# Modelling replacements in a minibinder against an HPP family protein

The target is an HPP family protein from Alteromonadaceae, or possibly one domain of it.

Target sequence: MYTATDLMTTELNALSLKASIFDAIQLSKDNNIRNIPVVDDQGHLLGVISQKSLFNKTMHMLALYGTEYSVKLEQETSVKEVLETDYLTAQESTSLDDIIPLFKGNNHGCLPVIDADNKLKGFITSGNFVDFCERLLLNNQLITSPAV

Starting minibinder: SLYGLSDAEQQELVRDYLKYLAKFLQNFTPRGRRVSQAKVDAMINDPDFQAKALAIARRYRAAEASGSDDDDADEADDEADTLYDRMARFLYGD

This is the structural model for those sequences.
């Protein structure tokens, strides 16, 4: 039986509430990710920042202040202004059968994986499902059959 | 500021907004594929994208002028969600 631990990314690119929107934009760019978990000093999940929420905040700032100060404003604006808390989560033991409806139920295209203490353990995106399918195909006995 | 600008100046400002916003989508490469600059340029010069961005900007400024409350800002956030989805569909989906 497959669980969240078989799908999830454990090399997490998380931020703290001390981070700015500039930090979130740079982390998203540097790691090619759309969703960034935010944790406290003990690793408890506080929320998620999406590329859409960053886009919307940036559009708001552009409308009010123009482009000339946009980088400075991003550096001065806390990630808590774009933090989303309305998401579903999974636990490490959550089965694949239960993960699929949880993932579909999230509007963010991501599914955080937490333990019983709300500590962040992993993160599931659509890319993780693609990687999992690739692993299944490589392990399939059809792949080990003679190539003819 | 949008107020006091000619139509041509507003159009140029809005193209700059779309150019800045496109950087979010250009910096992300779904399935390892980059967004083409030709598609970005087409989007920036598309009248429908320009009109939507201008409407959103005007709504945010209207909220600011009315004393920082809040119905116009909420509608602008909803419209910005829609703009994001349309830009992403245009730049990534084809």
């Amino acid at each position: 039986m497959y669980t969240a631990t078989d799908l999830m990314t454990t090399e997490l690119n998380a931020l703290s509430l001390k981070a700015s929107i500039f930090d979130a934009i740079q982390l998203s760019k540097d790691n090619n990710i759309r969703n960034i978990p935010v944790v406290d000093d003990q690793g408890h999940l506080l929320g998620v920042i999406s590329q859409k929420s960053l886009f919307n905040k940036t559009m708001h700032m552009l409308a009010l202040y123009g482009t000339e100060y946009s980088v400075k404003l991003e550096q001065e604006t806390s990630v808590k202004e774009v933090l989303e808390t309305d998401y579903l989560t999974a636990q490490e033991s959550t089965s694949l059968d239960d993960i699929i409806p949880l993932f579909k139920g999230n509007n963010h295209g991501c599914l955080p994986v937490i333990d019983a203490d709300n500590k962040l353990k992993g993160f599931i995106t659509s890319g993780n499902f693609v990687d999992f399918c690739e692993r299944l195909l490589l392990n399939n006995q059809l792949i080990t059959s003679p190539a003819v | 500021s949008l107020y006091g600008l000619s139509d041509a100046e507003q159009q140029e400002l809005v193209r700059d907004y779309l150019k800045y916003l496109a950087k979010f989508l250009q910096n992300f490469t779904p399935r390892g594929r980059r967004v083409s600059q030709a598609k970005v340029d087409a989007m920036i010069n598309d009248p429908d994208f320009q009109a939507k961005a201008l409407a959103i900007a005007r709504r945010y400024r209207a909220a600011e002028a009315s004393g920082s409350d809040d119905d116009d800002a909420d509608e602008a956030d909803d419209e910005a969600d829609t703009l994001y989805d349309r830009m992403a569909r245009f730049l990534y989906g084809d």

All structures and binding changes described here come from computer prediction, and none was measured at the bench.

## Step 1: L21D and L83R

The starting design is the first template, the sequence each variant must improve on. Its L21, on helix 1, rests against target F55, T58, M59 and L62, and its L83, on helix 4, also meets F55.

With aspartate and arginine in their places, predicted binding is far weaker, and the model cannot place the binder reliably. Burying charges against a largely nonpolar patch probably costs them their water without supplying a partner. The template stays.

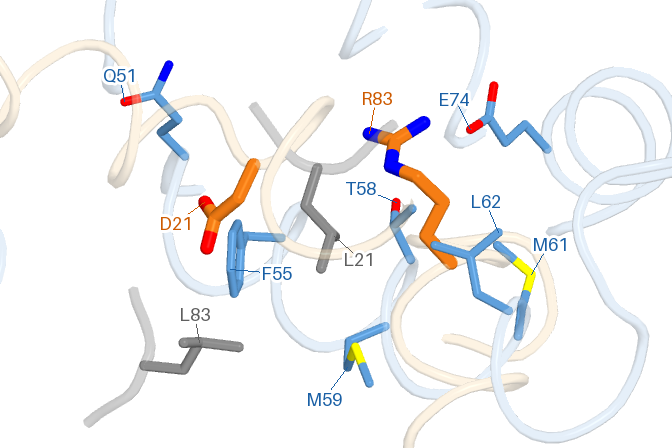
L21D and L83R, overlaid on the earlier pose near target F55, T58, M59 and L62, with old side chains gray, new ones orange and target residues blue. Dashes in these pictures mark polar contacts in a single prediction; some don't hold up in repeat predictions, and the text doesn't count them.

## Step 2: Y17L and F28E

Binder Y17, on helix 1, hydrogen-bonds to the backbone of target L62 and touches L62, A63 and T67. Binder F28, in a loop, lies against target N32, I33, R34 and Q51.

The pair is predicted to be tolerated but brings no gain, so it is not kept. L17 retains only L62, and E28 just grazes N32. Both aromatic rings therefore seem dispensable, despite their broad contacts.

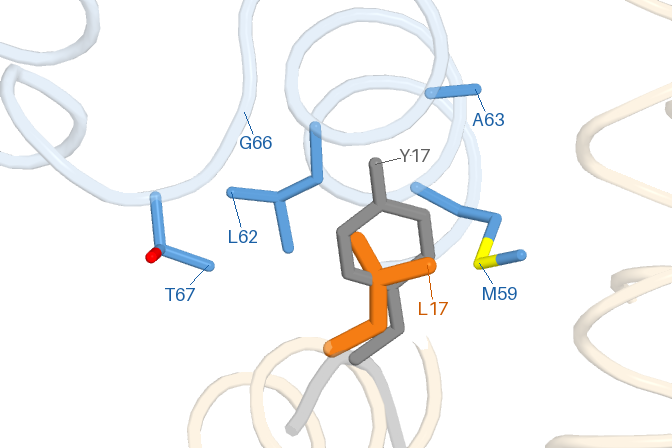
Y17L beside target L62, A63 and T67.

## Step 3: L83A and M87Y

Binder L83 and M87 sit a turn apart on helix 4, both against target F55.

The variant ranks far worse and is dropped. Neither new residue holds on to the target, and binder Y17 loses its hydrogen bond to target L62. Alanine may be too short to reach F55, and tyrosine too rigid to fit where methionine bends.

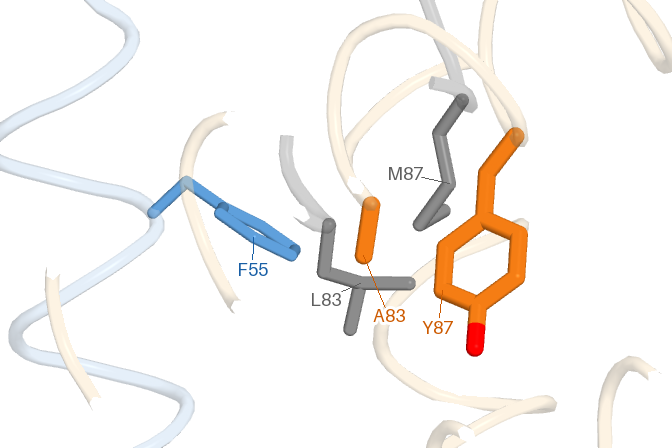
L83A and M87Y around target F55.

## Step 4: I44V and Y84F

Binder I44, on helix 2, has no lasting contact with the target. Binder Y84, on helix 4, lies along target Q51, K52 and F55 and hydrogen-bonds to Q51.

Predicted binding is essentially unchanged, as is the template. V44 stays off the interface, while F84 keeps the ring's contacts without the hydrogen bond. The hydroxyl apparently adds little.

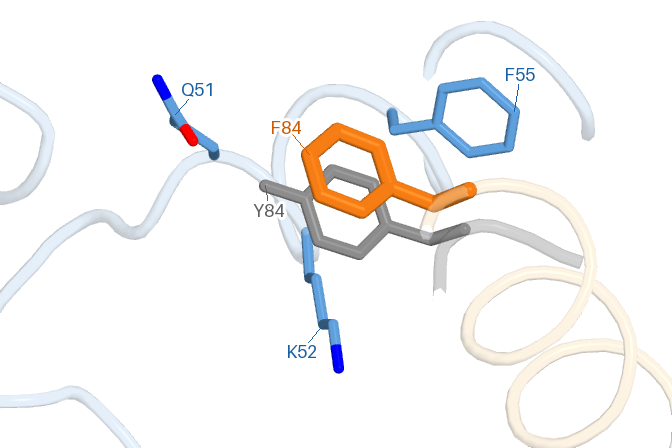
Y84F with target Q51, K52 and F55.

## Step 5: L21N and D85E

Binder L21 covers target F55, T58, M59 and L62, while binder D85, on helix 4, forms a salt bridge with target K52.

The result is a large predicted loss, and both replacements are discarded. E85 preserves the bridge. N21 touches F55 and hydrogen-bonds to T58, but gives up M59 and L62. That makes position 21 the likelier culprit: even an uncharged polar group seems a poor substitute for leucine.

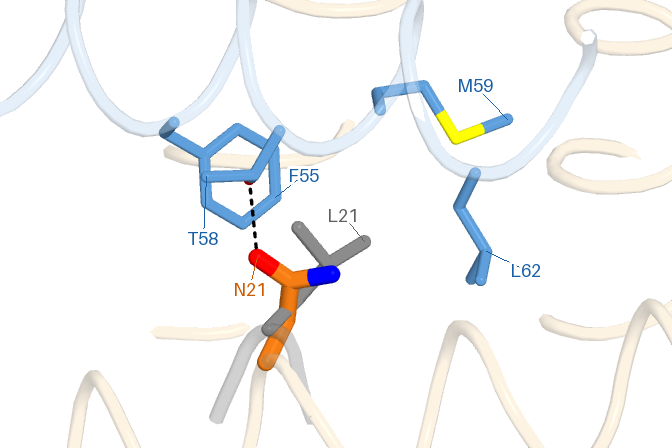
L21N facing target F55, T58, M59 and L62.

## Step 6: Y20W and M87E

On binder helix 1, Y20 contacts target T58, L62 and S70 and hydrogen-bonds to E74. Binder M87 borders target F55.

The calculation strongly disfavors this pair and finds no dependable binding position, so the template stands. Tryptophan may overfill the tyrosine's space, or glutamate may be ill suited to the nonpolar ring of F55.

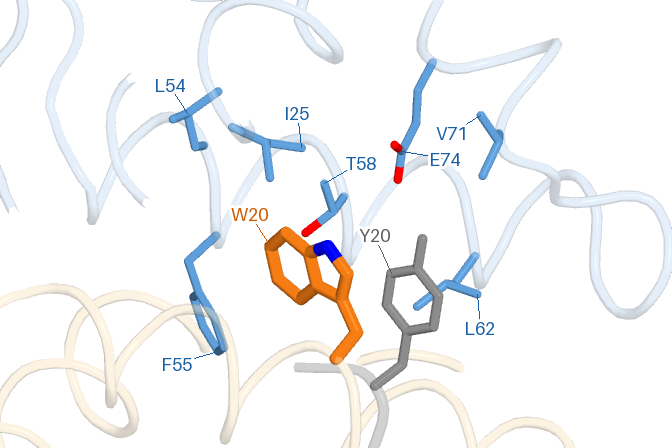
Y20W among target residues including T58, L62 and E74.

## Step 7: L25K and A57G

Binder L25, on helix 1, only brushes target Q51. Binder A57, on helix 3, sits against target A63.

These replacements are predicted to be very damaging and are not kept. The binder's placement becomes uncertain, which such modest original contacts hardly explain. Glycine may loosen helix 3, or lysine may disturb the binder's own nonpolar packing.

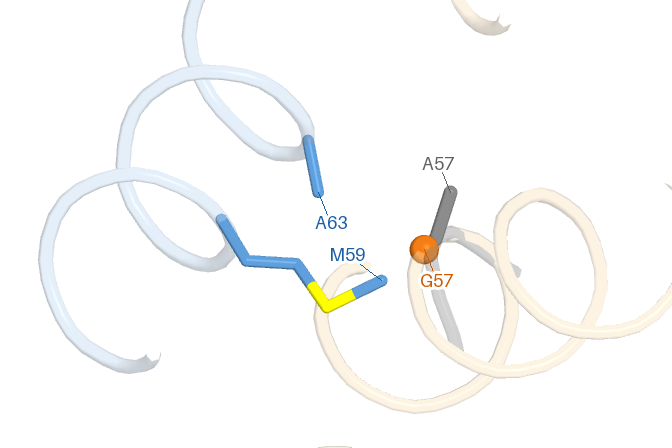
A57G near target M59 and A63.

## Step 8: N27E and Y60N

Binder N27, on helix 1, touches target K29. Binder Y60, on helix 3, spreads across target M59, H60 and A63.

This variant ranks far below the template and is set aside. E27 gains a salt bridge with K29, but N60 reaches only H60. An exposed ion pair competes with water and often contributes little, so it plausibly cannot repay the loss of the ring's cover over M59 and A63.

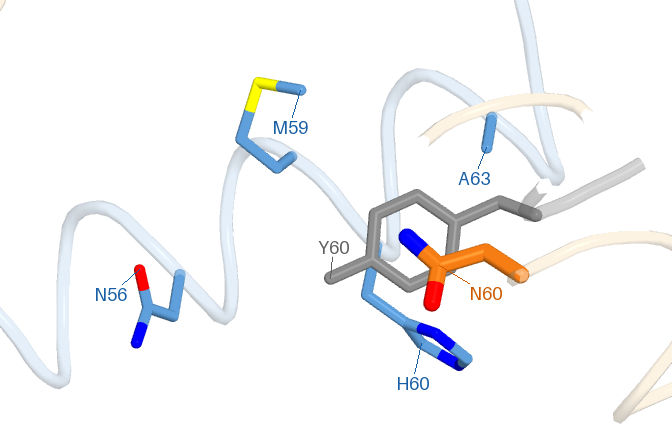
Y60N opposite target N56, M59, H60 and A63.

## Step 9: L25Q and I56K

Binder L25 lies at the fringe of target Q51, and binder I56, on helix 3, leans on target M59.

Predicted binding is much weaker, with no trustworthy arrangement of the complex, and the template remains. Lysine may be unwelcome beside the nonpolar methionine. Both polar replacements of L25 also accompany large losses, though neither is tested alone.

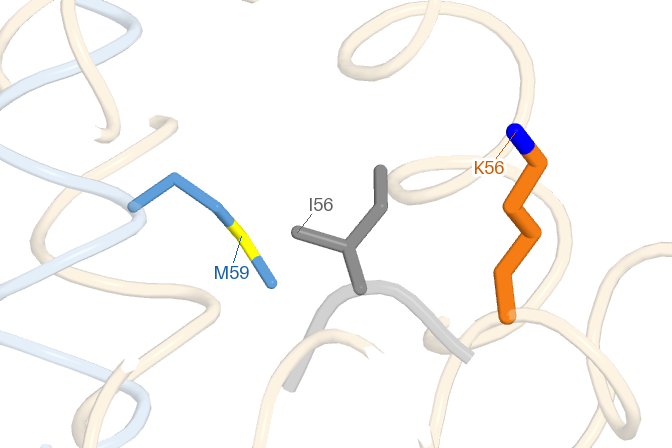
I56K, overlaid on the earlier pose, next to target M59.

## Step 10: T29S and D81S

Binder T29, in a loop, makes glancing contact with target N32. Binder D81, on helix 4, touches target K52 and hydrogen-bonds to N56.

The calculation favors the pair, which becomes the new template. S29 still only grazes N32. S81 keeps the aspartate's contacts and adds a backbone hydrogen bond with N56, as does binder D77, while binder L25 now reaches target F55. The smaller serine may let helix 4 settle closer, although T29S could share the credit.

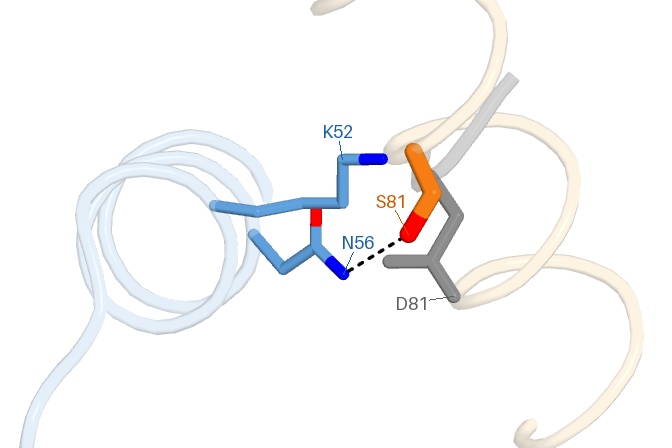
D81S with target K52 and N56.

## Step 11: F24L and D70S

Binder F24, on helix 1, nestles against target I25, L54, F55 and T58. Binder D70, on helix 4, makes no regular target contact.

This design ranks better, and both replacements are carried forward. L24 keeps I25, F55 and T58 but lets go of L54, and S70 remains off the interface. Leucine may fit more comfortably, or removing a charge may steady the very acidic helix 4. The contacts cannot tell these apart.

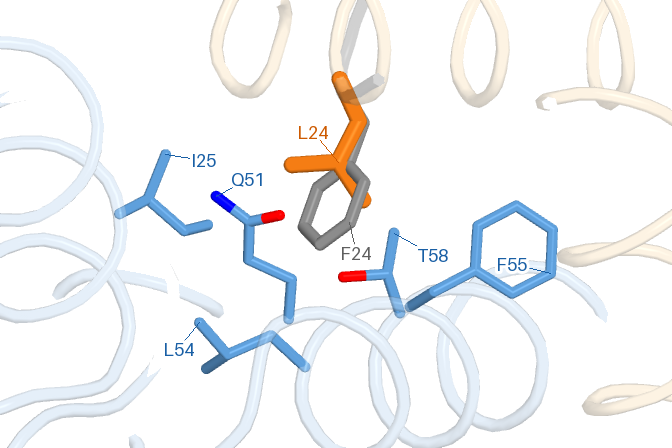
F24L amid target I25, L54, F55 and T58.

## Step 12: D71E and T82I

Binder D71 and T82 both lie on helix 4, and neither engages the target consistently.

The ranking hardly moves, so the template is retained. The new side chains also stay clear of the target, which fits the neutral result.

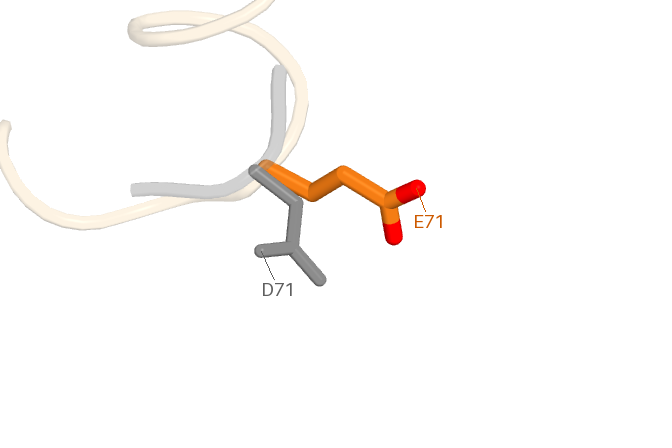
D71E, with no target residue near enough to draw.

## Step 13: N27W and A80H

Binder N27 meets target K29, and binder A80, on helix 4, sits against target N56.

A large predicted loss rules this pair out, and the model no longer settles on a bound position. Both replacements add bulk. Histidine may prop helix 4 away from the target, though the tryptophan could also be responsible.

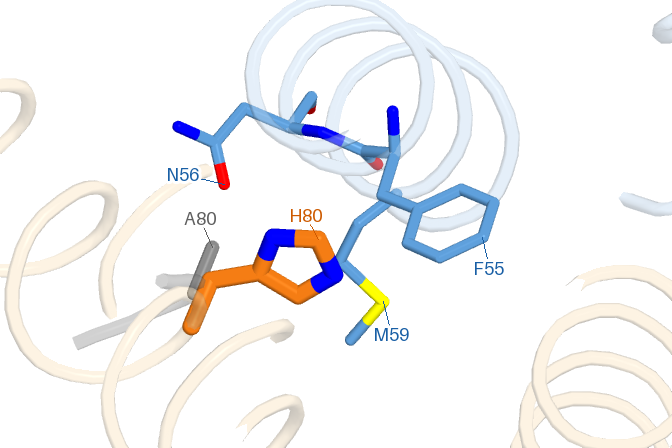
A80H near target F55, N56 and M59.

## Step 14: Y60F and D85N

In the current template, binder Y60 covers target M59, H60 and A63 and hydrogen-bonds to the backbone of N56. Binder D85 pairs with target K52.

Predicted binding is weaker, though less drastically than in step 13, and the variant is dropped. F60 keeps the ring's contacts but lacks the hydrogen bond, and neutral N85 only skims K52. Either lost polar interaction, or both, could account for the decline.

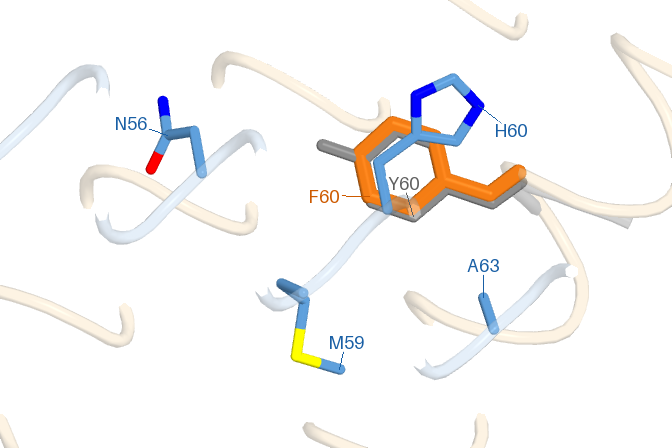
Y60F against target N56, M59, H60 and A63.

## Step 15: A53G and R61E

On binder helix 3, A53 is just within reach of target M59. Binder R61 touches target A63 and hydrogen-bonds to its backbone.

The calculation sees little difference, and the template stays. G53 still brushes M59, while E61 loses the hydrogen bond and only grazes A63 and L64. Tolerance of a charge reversal suggests that position 61 is peripheral.

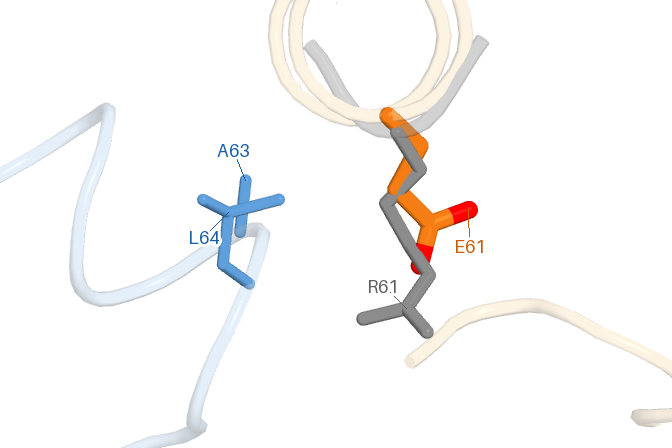
R61E beside target A63 and L64.

## Step 16: L21F and Y84L

Binder L21 contacts target F55, T58, M59 and L62, and binder Y84 contacts target Q51, K52 and F55.

The exchange is strongly disfavored by the calculation and is not adopted. F21 loses F55, L84 retains only F55, and binder L24 slips off target I25 and T58. Nonpolar character alone seems insufficient: position 21 may need leucine's shape, and position 84 the reach of a ring, which phenylalanine preserves in step 4.

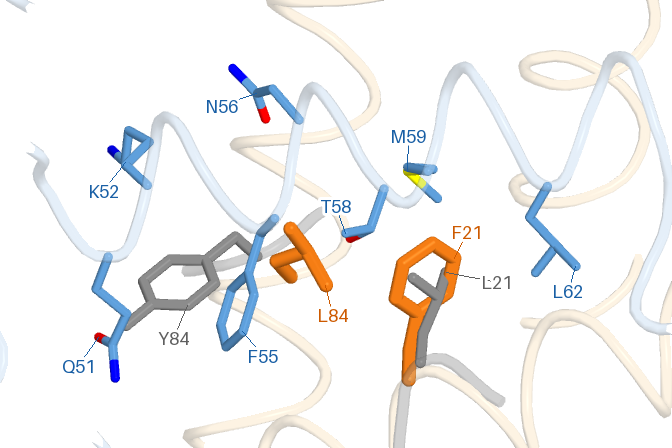
L21F and Y84L around target Q51, K52, F55, T58, M59 and L62.

## Step 17: K52F and T82I

The binder's own K52, on helix 3, and its T82, on helix 4, both lack persistent target contacts.

Together the replacements give a predicted gain and enter the template. Neither new residue engages the target, but binder L24 gains a backbone hydrogen bond with target Q51, and binder F28 shifts toward target N32. Since T82I brings no gain in step 12, K52F is the likelier contributor, perhaps by firming up the binder's fold. The contacts offer no direct explanation.

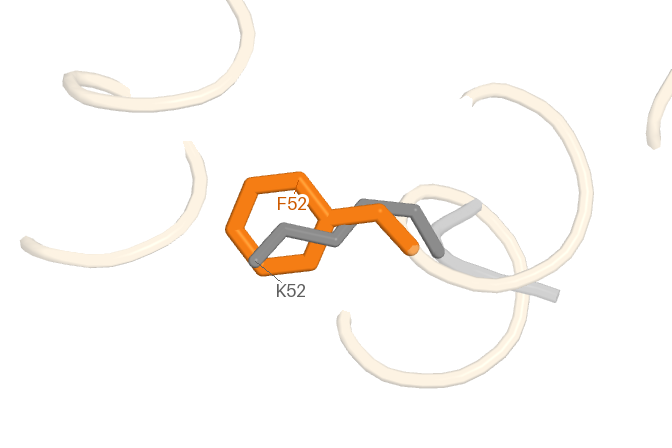
K52F, with no target residue close enough to appear.

## Step 18: I56R and A80G

Binder I56 rests on target M59, and binder A80 on target N56.

The variant ranks far worse, leaving the template as it is. R56 still touches M59, while G80 makes only faint contact with F55, N56 and M59. As in step 9, a positive charge may not suit position 56. Glycine may also weaken helix 4 while removing a well-fitted methyl group.

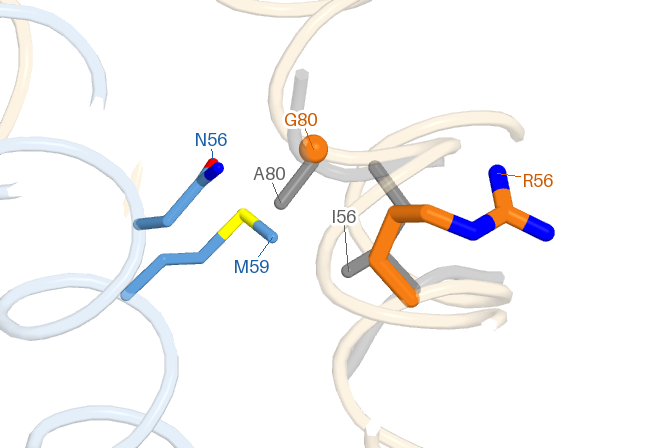
I56R and A80G near target N56 and M59.

## The final design

The best design overall is the template from step 17, carrying F24L, T29S, K52F, D70S, D81S and T82I. It ranks far better than the start, and its interface is predicted with confidence.

Final sequence: SLYGLSDAEQQELVRDYLKYLAKLLQNFSPRGRRVSQAKVDAMINDPDFQAFALAIARRYRAAEASGSDSDDADEADDEASILYDRMARFLYGD

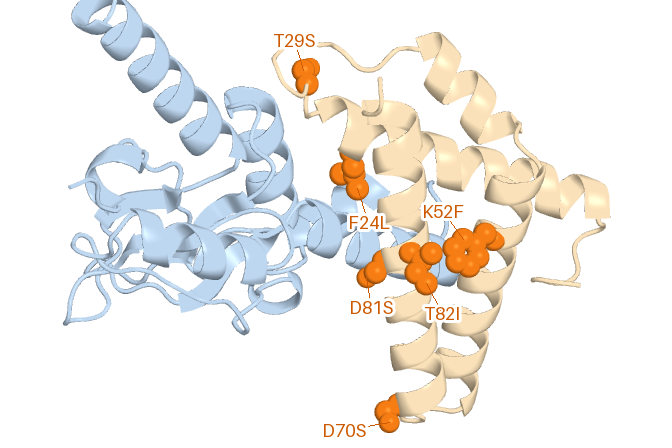
The final complex, with the target pale blue, the binder pale orange and the side chains that differ from the start as orange spheres.

## What this target wants from a binder

The predictions favor close nonpolar cover of the target helix bearing F55, T58, M59 and L62. Binder L21 is central, supported by Y20, L24, L25, L83 and M87, with I56 against target M59. Position 84 appears to suit either tyrosine or phenylalanine, and position 60 does best as tyrosine. Because every step pairs two replacements, these individual preferences remain inferences.

Around that core, the calculation favors small residues facing target N56, namely binder A80 and S81, and it supports keeping an acidic residue at binder position 85 opposite target K52. Binder positions 17, 28 and 61 appear more forgiving, and positions away from the interface may offer indirect gains.

The predictions argue against charged or polar side chains at binder positions 21, 25, 56, 83 and 87, extra bulk at 20, 21, 80 and 87, and glycine at 57 or 80. They also discourage trading well-fitted nonpolar contact for a new hydrogen bond or an exposed salt bridge.